# A minibinder for a Nitrososphaerota uracil-DNA glycosylase-like protein

The target was a uracil-DNA glycosylase-like domain-containing protein from Nitrososphaerota.

Target sequence: MRREIIEEFFVKKWMDVWFYPEYDGVMGYLGTQDIAFVGLSPSYHAFPTKYPNLIEGAKTTALKCIRIFYKVLRDMGFEKAHLTDVMKIRAEGKEQVEAYFQDQALLNRNLEYLSREFEIIQPKLVVAVGGRVKEILRQKFPSIRIHRIMHYSYLRYFKKGERYPRYKEEIERVKRAYSKLKKTSMPHLQG

Starting binder: MRRFRGISEEQLEELEEFLREQREMYIEMVENGAPPDDLAEALRNEIDQALDIFEDVDVDEEEFFEALSKAVLNYFVTGELSEEDLEALRRGVR

Computed backbone of the complex, before any changes:
């Protein structure tokens, strides 16, 4: 699937299509656990230079907090979770994010890939990383169980030693929701 | 104190503890220069996560969401869950 997504969007820019990498014991996009963490899109701040993935391209304090996100996932038993985005293409800034999400053909095509990911992963719980993600997922996949969390970039407002425990609290709520669903069916994302 | 239909005393205690923790977090975000958009996102996230405390309660979704949103906002401003806000939550229970 990654190759197919790259081939579809490659005509734009090679660095515009990114996937969550394997890092710090977390599988990222290749995770096969029945829970998915869904972000909005790859961050513009992931370059001014060519980097092979989001973590190596994360140079601002806010984006470096992705490493805290990975560490918390590993420590909370989500190291094999599927990590993905609604929009596979990196925007150049806030205005282009809006343009991408207002382009219905582009958005629908990316949501078709996300639907195929969910068919493979069969998540019992989908975790929306940020409120805009939750809104989009609810519209496209109205029958899925969604749990919303803060995007990890908010951790930039806290001291380094406070960041891990604060984000662990977010993921503890995910773990409680996920644990409740272990003995029940989740609606699958088949239309 | 008697249990309410569909909302337990334990759930209300959990809500207040969560709101207190979130208020402390928001104060720190403000003090460290978080812009209005980031603060608004944090508040919306708080409301959504507060709803999860009551996920097993049979509620009128629109009425209960509005009541909970008001309770969260009032707690953010005052540091308290008022009796008026608690009554509004109970009215949202089917």
């Amino acid at each position: 699937m990654r190759r197919e997504i790259i081939e579809e969007f490659f005509v734009k820019k090679w660095m515009d299509v990114w996937f969550y990498p394997e890092y710090d014991g977390v599988m990222g996009y290749l995770g096969t656990q029945d829970i998915a963490f869904v972000g909005l899109s790859p961050s513009y701040h992931a370059f001014p230079t060519k980097y092979p993935n989001l973590i190596e391209g994360a140079k601002t304090t806010a984006l470096k907090c992705i490493r805290i996100f990975y560490k918390v996932l590993r420590d909370m038993g989500f190291e094999k979770a599927h990590l993905t985005d609604v929009m596979k293409i990196r925007a150049e800034g806030k205005e282009q994010v809006e343009a991408y999400f207002q382009d219905q053909a582009l958005l629908n095509r990316n949501l078709e890939y996300l639907s195929r990911e969910f068919e493979i992963i069969q998540p019992k719980l989908v975790v929306a990383v940020g409120g805009r993600v939750k809104e989009i997922l609810r519209q496209k996949f109205p029958s899925i169980r969604i749990h919303r969390i803060m995007h990890y970039s908010y951790l930039r407002y806290f001291k380094k030693g406070e960041r891990y425990p604060r984000y662990k609290e977010e993921i503890e709520r995910v773990k409680r929701a996920y644990s409740k669903l272990k003995k029940t069916s989740m609606p699958h994302l088949q239309g | 104190m008697r249990r309410f239909r569909g909302i337990s005393e334990e759930q209300l205690e959990e809500l207040e503890e969560f709101l207190r923790e979130q208020r402390e977090m928001y104060i720190e975000m403000v003090e460290n220069g978080a812009p209005p958009d980031d603060l608004a996102e944090a508040l919306r996230n708080e409301i959504d996560q507060a709803l999860d405390i009551f996920e097993d309660v049979d509620v009128d979704e629109e009425e209960f969401f509005e009541a909970l949103s008001k309770a969260v906002l009032n707690y953010f401003v005052t540091g308290e869950l008022s009796e008026e806000d608690l009554e509004a939550l109970r009215r949202g229970v089917r």

All structures and effects on binding described here were computed, and none was measured.

## Around the target's Y157 and R148

The first variant, D38K with E55Q, was a large predicted loss. The binder's D38 had formed a salt bridge with target R156 and a hydrogen bond with Y157, while its E55 paired with target R145 and K180. The variant could not be placed reliably, perhaps because it removed two acids facing basic residues and made one of them positive.

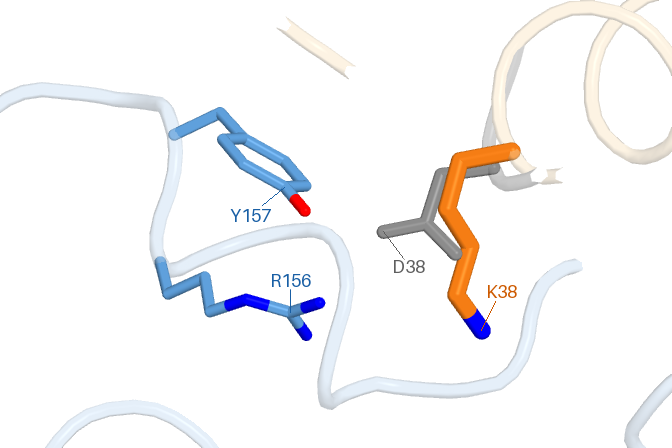
D38K overlaid on the earlier pose by target R156 and Y157, with the old side chain gray, the new one orange and target residues blue. Here and below, any dashes link polar atoms that lie close in one sampled model; the text goes by what most predictions agree on, which may be fewer bonds.

F18K, E28H and A34K together were strongly disfavored by the calculation. F18 had rested against target R173, A34 against Y157, and E28 against F158 while pairing with R166. No convincing complex emerged. Adding two lysines and removing an acid may have suited this arginine-rich surface poorly.

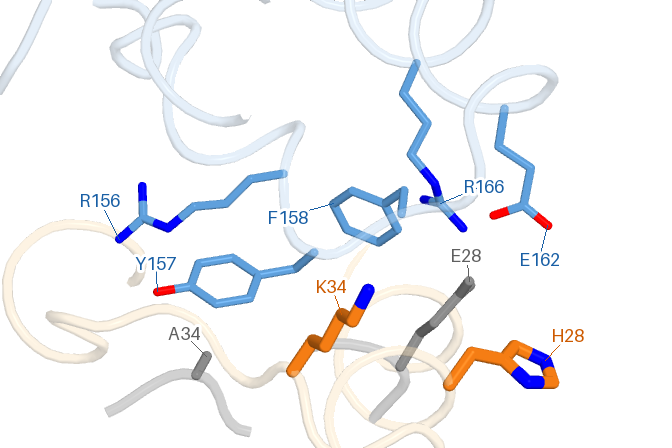
E28H and A34K overlaid on the earlier pose, near target Y157, F158 and R166.

Q49K with E55R also brought a large predicted loss. Q49, on the binder's second helix, had hydrogen-bonded to target E170 and the R148 backbone. The variant's placement was uncertain, but an arginine where E55 had met target R145 and K180 could have turned attraction into repulsion. The starting design remained the incumbent.

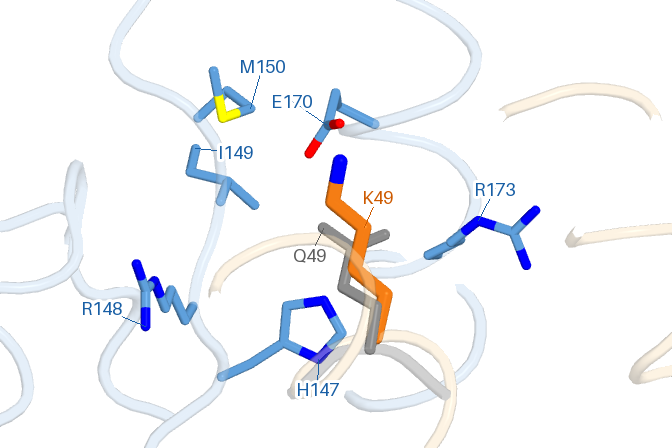
Q49K overlaid on the earlier pose, near target R148, E170 and R173.

E21Q with R44G produced a large predicted gain and became the incumbent. On the first helix, E21 had paired with target R173 but sat near the like-charged E169; Q21 made no persistent contact. R44 had only grazed target R148, whereas G44 hydrogen-bonded to it through the backbone. Each change plausibly relieved a repulsion, though their contributions could not be separated.

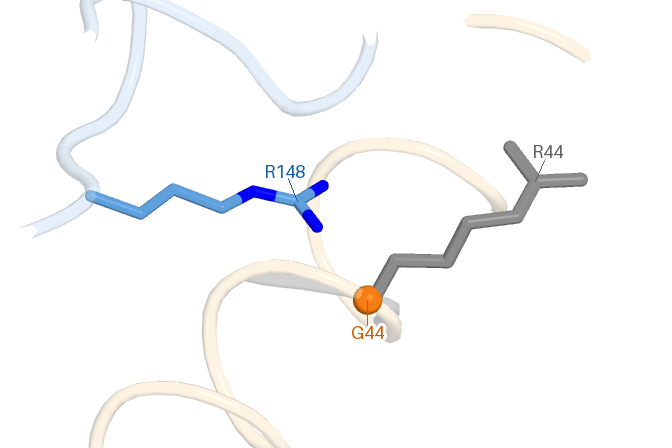
R44G beside target R148.

N45Q with Q49Y was heavily disfavored by the calculation. In the incumbent, N45 lay against target R148, I149 and M150 and hydrogen-bonded to E170 and the I149 backbone. Q49 bonded to target E170, R173 and the R148 backbone. No dependable pose was found, suggesting that this polar network could not accommodate one or both larger side chains.

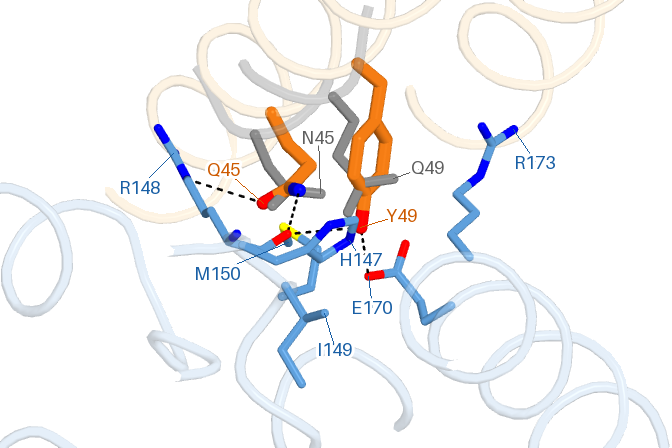
N45Q and Q49Y near target R148, M150, E170 and R173.

## The target's R173 helix and the adjoining strand

F18L with E55D gave a clear predicted gain, and both changes were carried forward. Leucine preserved the packing on target R173. The shorter D55, in a binder loop, kept the salt bridge to target R145 but lost K180. Meanwhile, binder E14 picked up target R176 and K180, and Q21 settled against E169, so the benefit may have come from a small adjustment of the first helix.

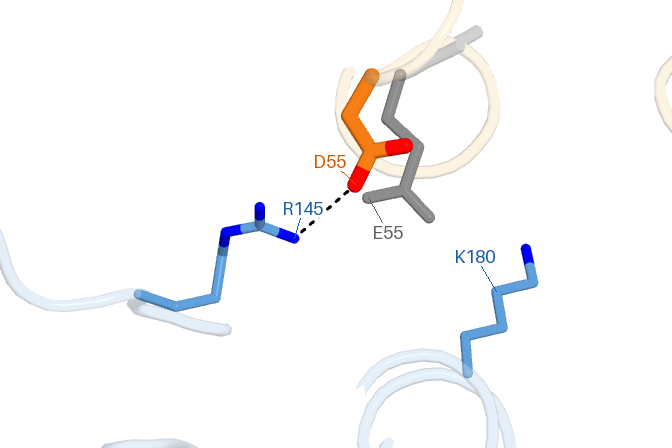
E55D with target R145 and K180.

The calculation strongly disfavored Q21R with N45Y. R21 gained a salt bridge to target E169 but put positive charge beside R173, to which Q21 had hydrogen-bonded. Y45 reached target E170 and R173 but gave up asparagine's bonds to the I149 and M150 backbone. The contacts of binder E14 and L18 also disappeared, as though the first helix had been displaced.

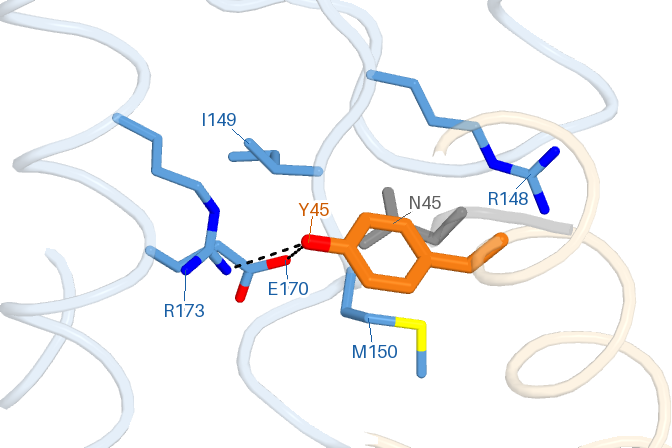
N45Y among target R148, I149, M150, E170 and R173.

A large predicted loss followed Q21N with N45K, too. Asparagine shortened the side chain that had reached target E169 and R173. Lysine at 45 might have paired with target E170, but it could not reproduce an amide's two-way hydrogen bonding to the backbone. With no trustworthy pose, these explanations remained tentative.

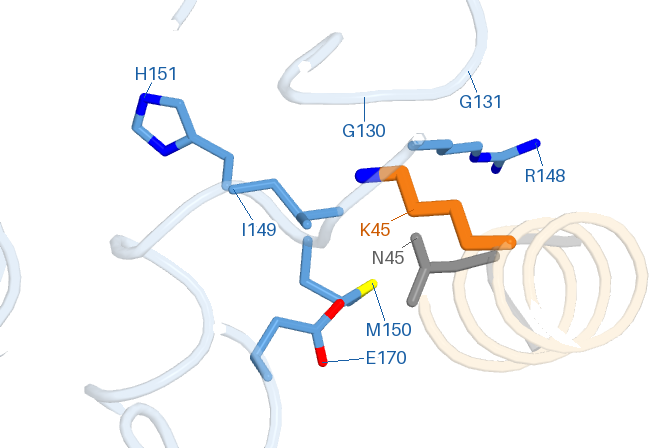
N45K overlaid on the earlier pose, near target R148, M150 and E170.

Combining M25A, E41D and E63L resulted in a large predicted loss. M25 had packed on target Y154, F158 and R166, whereas alanine reached only F158. D41 retained glutamate's polar contacts with target G131 and R148 but no longer touched M150. Position 63, on the third helix, was off the interface. Thinner packing at two sites may have outweighed a new salt bridge from binder D37 to target K94.

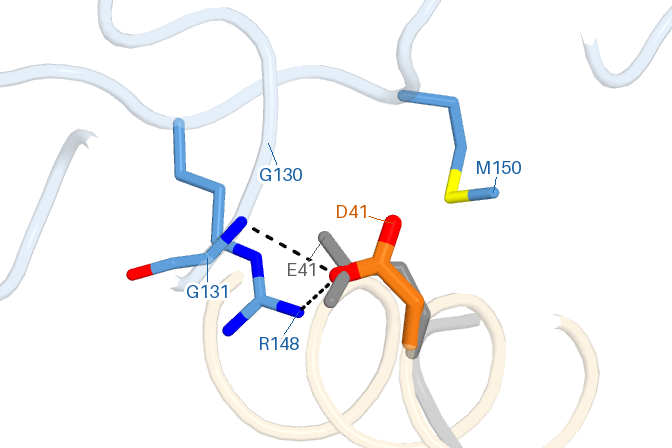
E41D near target G131, R148 and M150.

N45R, D52S and D55V were together sharply disfavored by the calculation, and no reliable complex was obtained. D52 had only brushed the target strand, but valine could not replace D55's salt bridge to target R145. Arginine at 45 brought bulk and positive charge beside target R148, probably a poor substitute for the closely fitted asparagine.

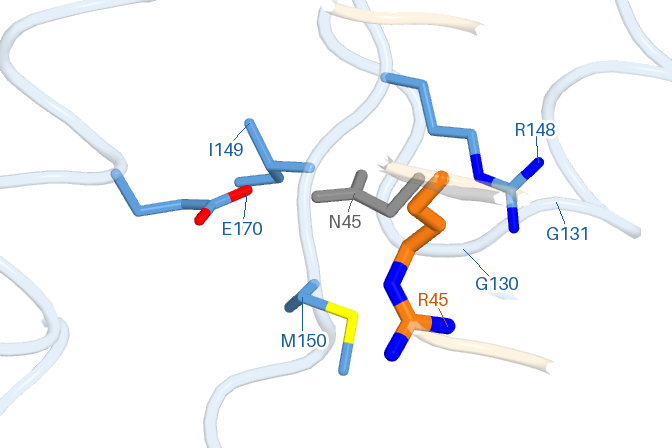
N45R overlaid on the earlier pose, near target R148, M150 and E170.

## The binder's first helix and the aromatic patch

Q21E, D55E and F65Y amounted to a plain predicted loss. E21 recovered its salt bridge to target R173, along with its uncomfortable proximity to E169. E55 paired with target R145 just as aspartate had, and position 65 made no lasting target contact. The returning charge at 21 was the most visible liability, although it was not tested alone.

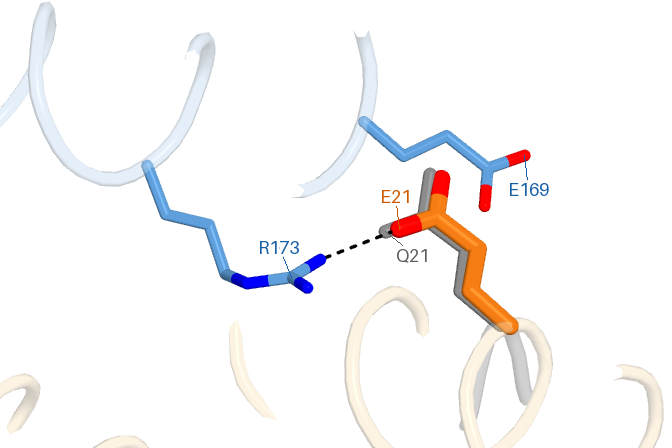
Q21E with target E169 and R173.

Q21E with E28M was likewise disfavored by the calculation. E21 again sat between opposite charges on the target. M28 kept the packing on target F158 and avoided repulsion from E162, but surrendered the salt bridge to R166. The shared change in these two variants suggested that a neutral amide suited position 21 better.

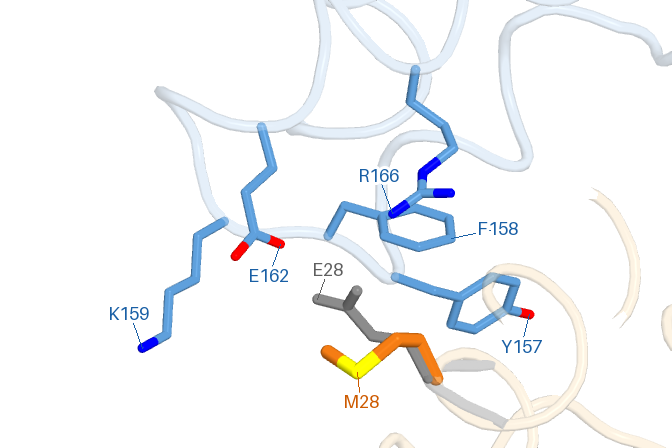
E28M near target F158, E162 and R166.

For M25H with P35F, the predicted loss was large and the pose unresolved. Flexible M25 had fitted against target Y154, F158 and R166, while P35 rested on Y157 from the loop between the first two helices. A rigid, polar histidine may have fitted poorly, or replacing proline may have reshaped the loop.

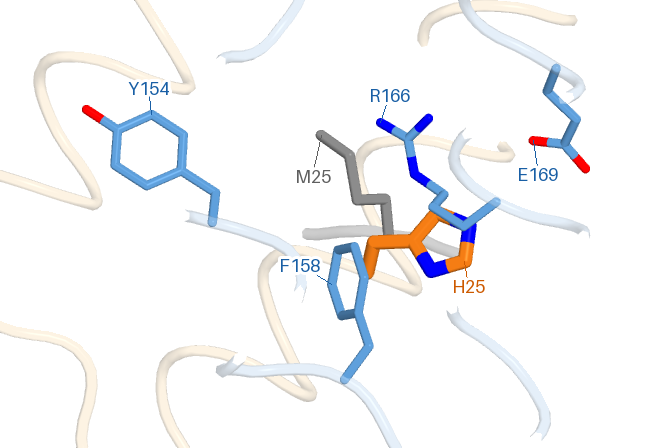
M25H near target Y154, F158 and R166.

Q22D, M25A and A42L were clearly favored by the calculation and became the new incumbent. D22 turned a hydrogen bond with target R173 into a salt bridge, despite lying near E169. A25 touched target F158 and R166 but not Y154, and L42 offered M150 a larger hydrophobic partner. Binder Q21 gained a backbone hydrogen bond to R166, while E14 lost its salt bridges. Since M25A had also appeared in a disfavored variant, its effect probably depended on the accompanying changes, with leucine perhaps making up for lost bulk.

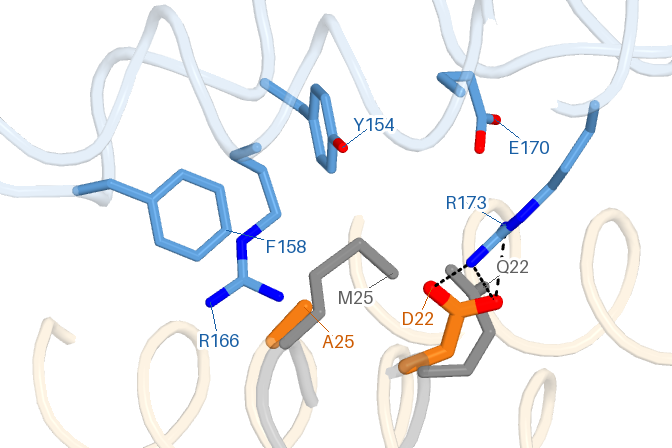
M25A and Q22D near target Y154, F158, R166 and R173.

## The binder's outer helices and the strand contacts

S69T with L89I left predicted binding essentially unchanged, and the incumbent stayed. These conservative changes lay on the third and fourth helices, without sustained target contact before or after. Binder E14 regained its salt bridge to target R176, to no evident benefit.

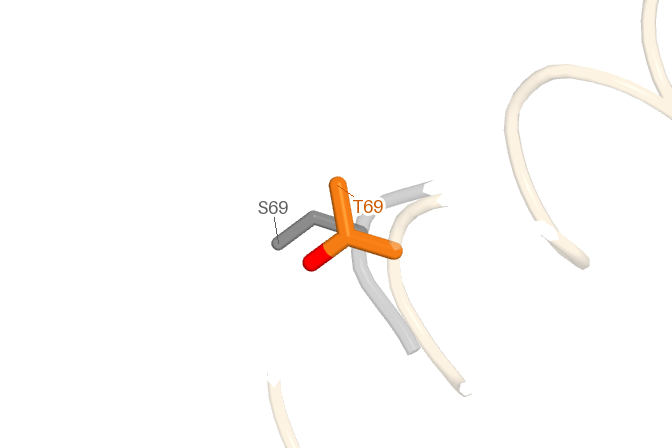
S69T, with no target residue close enough to be drawn.

E41D, K70Q and E87A yielded a plain predicted loss. D41 still touched target M150 and bonded to R148 through its backbone, but lost the R148 salt bridge and the hydrogen bond to G131. Positions 70 and 87 were off the interface. Both E41D variants had shed contacts, albeit different ones, hinting that aspartate was too short to serve all of glutamate's partners.

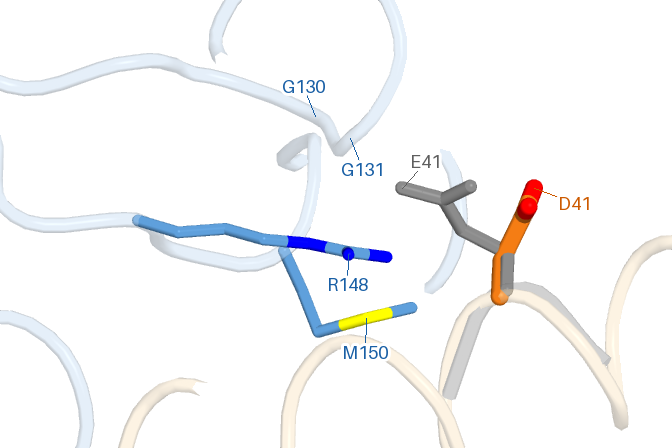
E41D beside target G131, R148 and M150.

D52A with S69T was about neutral in the calculation and was not kept. Alanine removed a marginal contact with target I146 and H147, and T69 again stayed clear of the target. Binder G44 lost its bond to R148 as E14 regained R176. The acid at 52 therefore appeared dispensable.

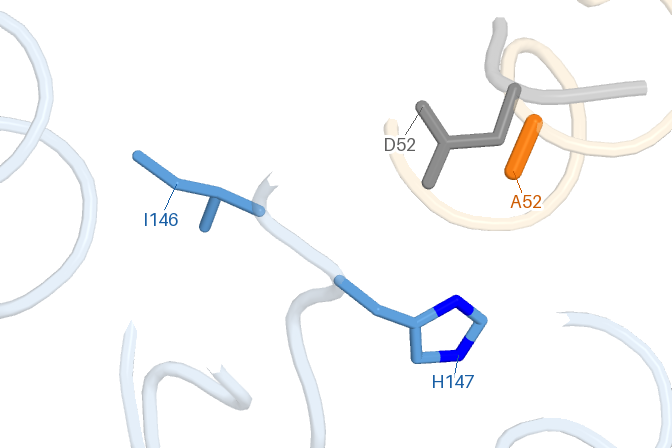
D52A near target I146 and H147.

## What the target wants from a binder

The best design carried F18L, E21Q, Q22D, M25A, A42L, R44G and E55D. It had a confidently modelled interface and a large predicted gain over the start.

Final binder: MRRFRGISEEQLEELEELLRQDREAYIEMVENGAPPDDLAELLGNEIDQALDIFDDVDVDEEEFFEALSKAVLNYFVTGELSEEDLEALRRGVR

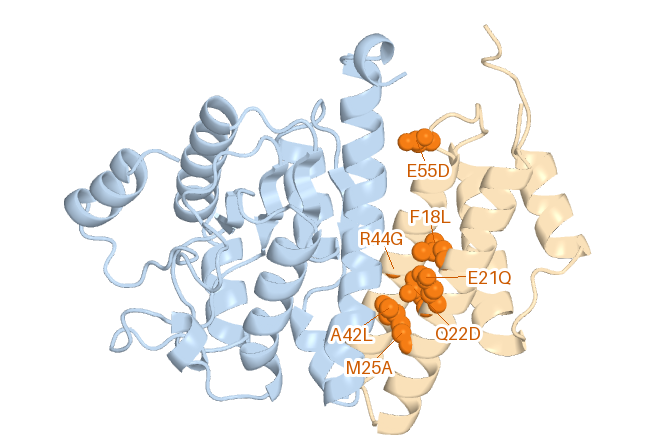
The final complex, with the target pale blue, the binder pale orange and side chains differing from the start as orange spheres.

The predictions favored acids facing the target's basic residues: binder D22 at R173, D38 at R156, E41 and D48 at R148, and D55 at R145. Neutral amides suited the sites of mixed charge, with Q21 by target E169 and R173, and N45 and Q49 linking the target strand to E170. Glycine at 44 left room for target R148.

Nonpolar packing completed the interface. Binder L18 lay on target R173 and L42 on M150, while A25, M29, A34 and P35 covered the aromatic patch of Y154, Y157 and F158.

The calculations argued against adding positive charge to the binding face, enlarging N45 or Q49, shortening E41, or charging position 21. Because changes always came in combination, these preferences remained inferences from recurring patterns and modelled contacts.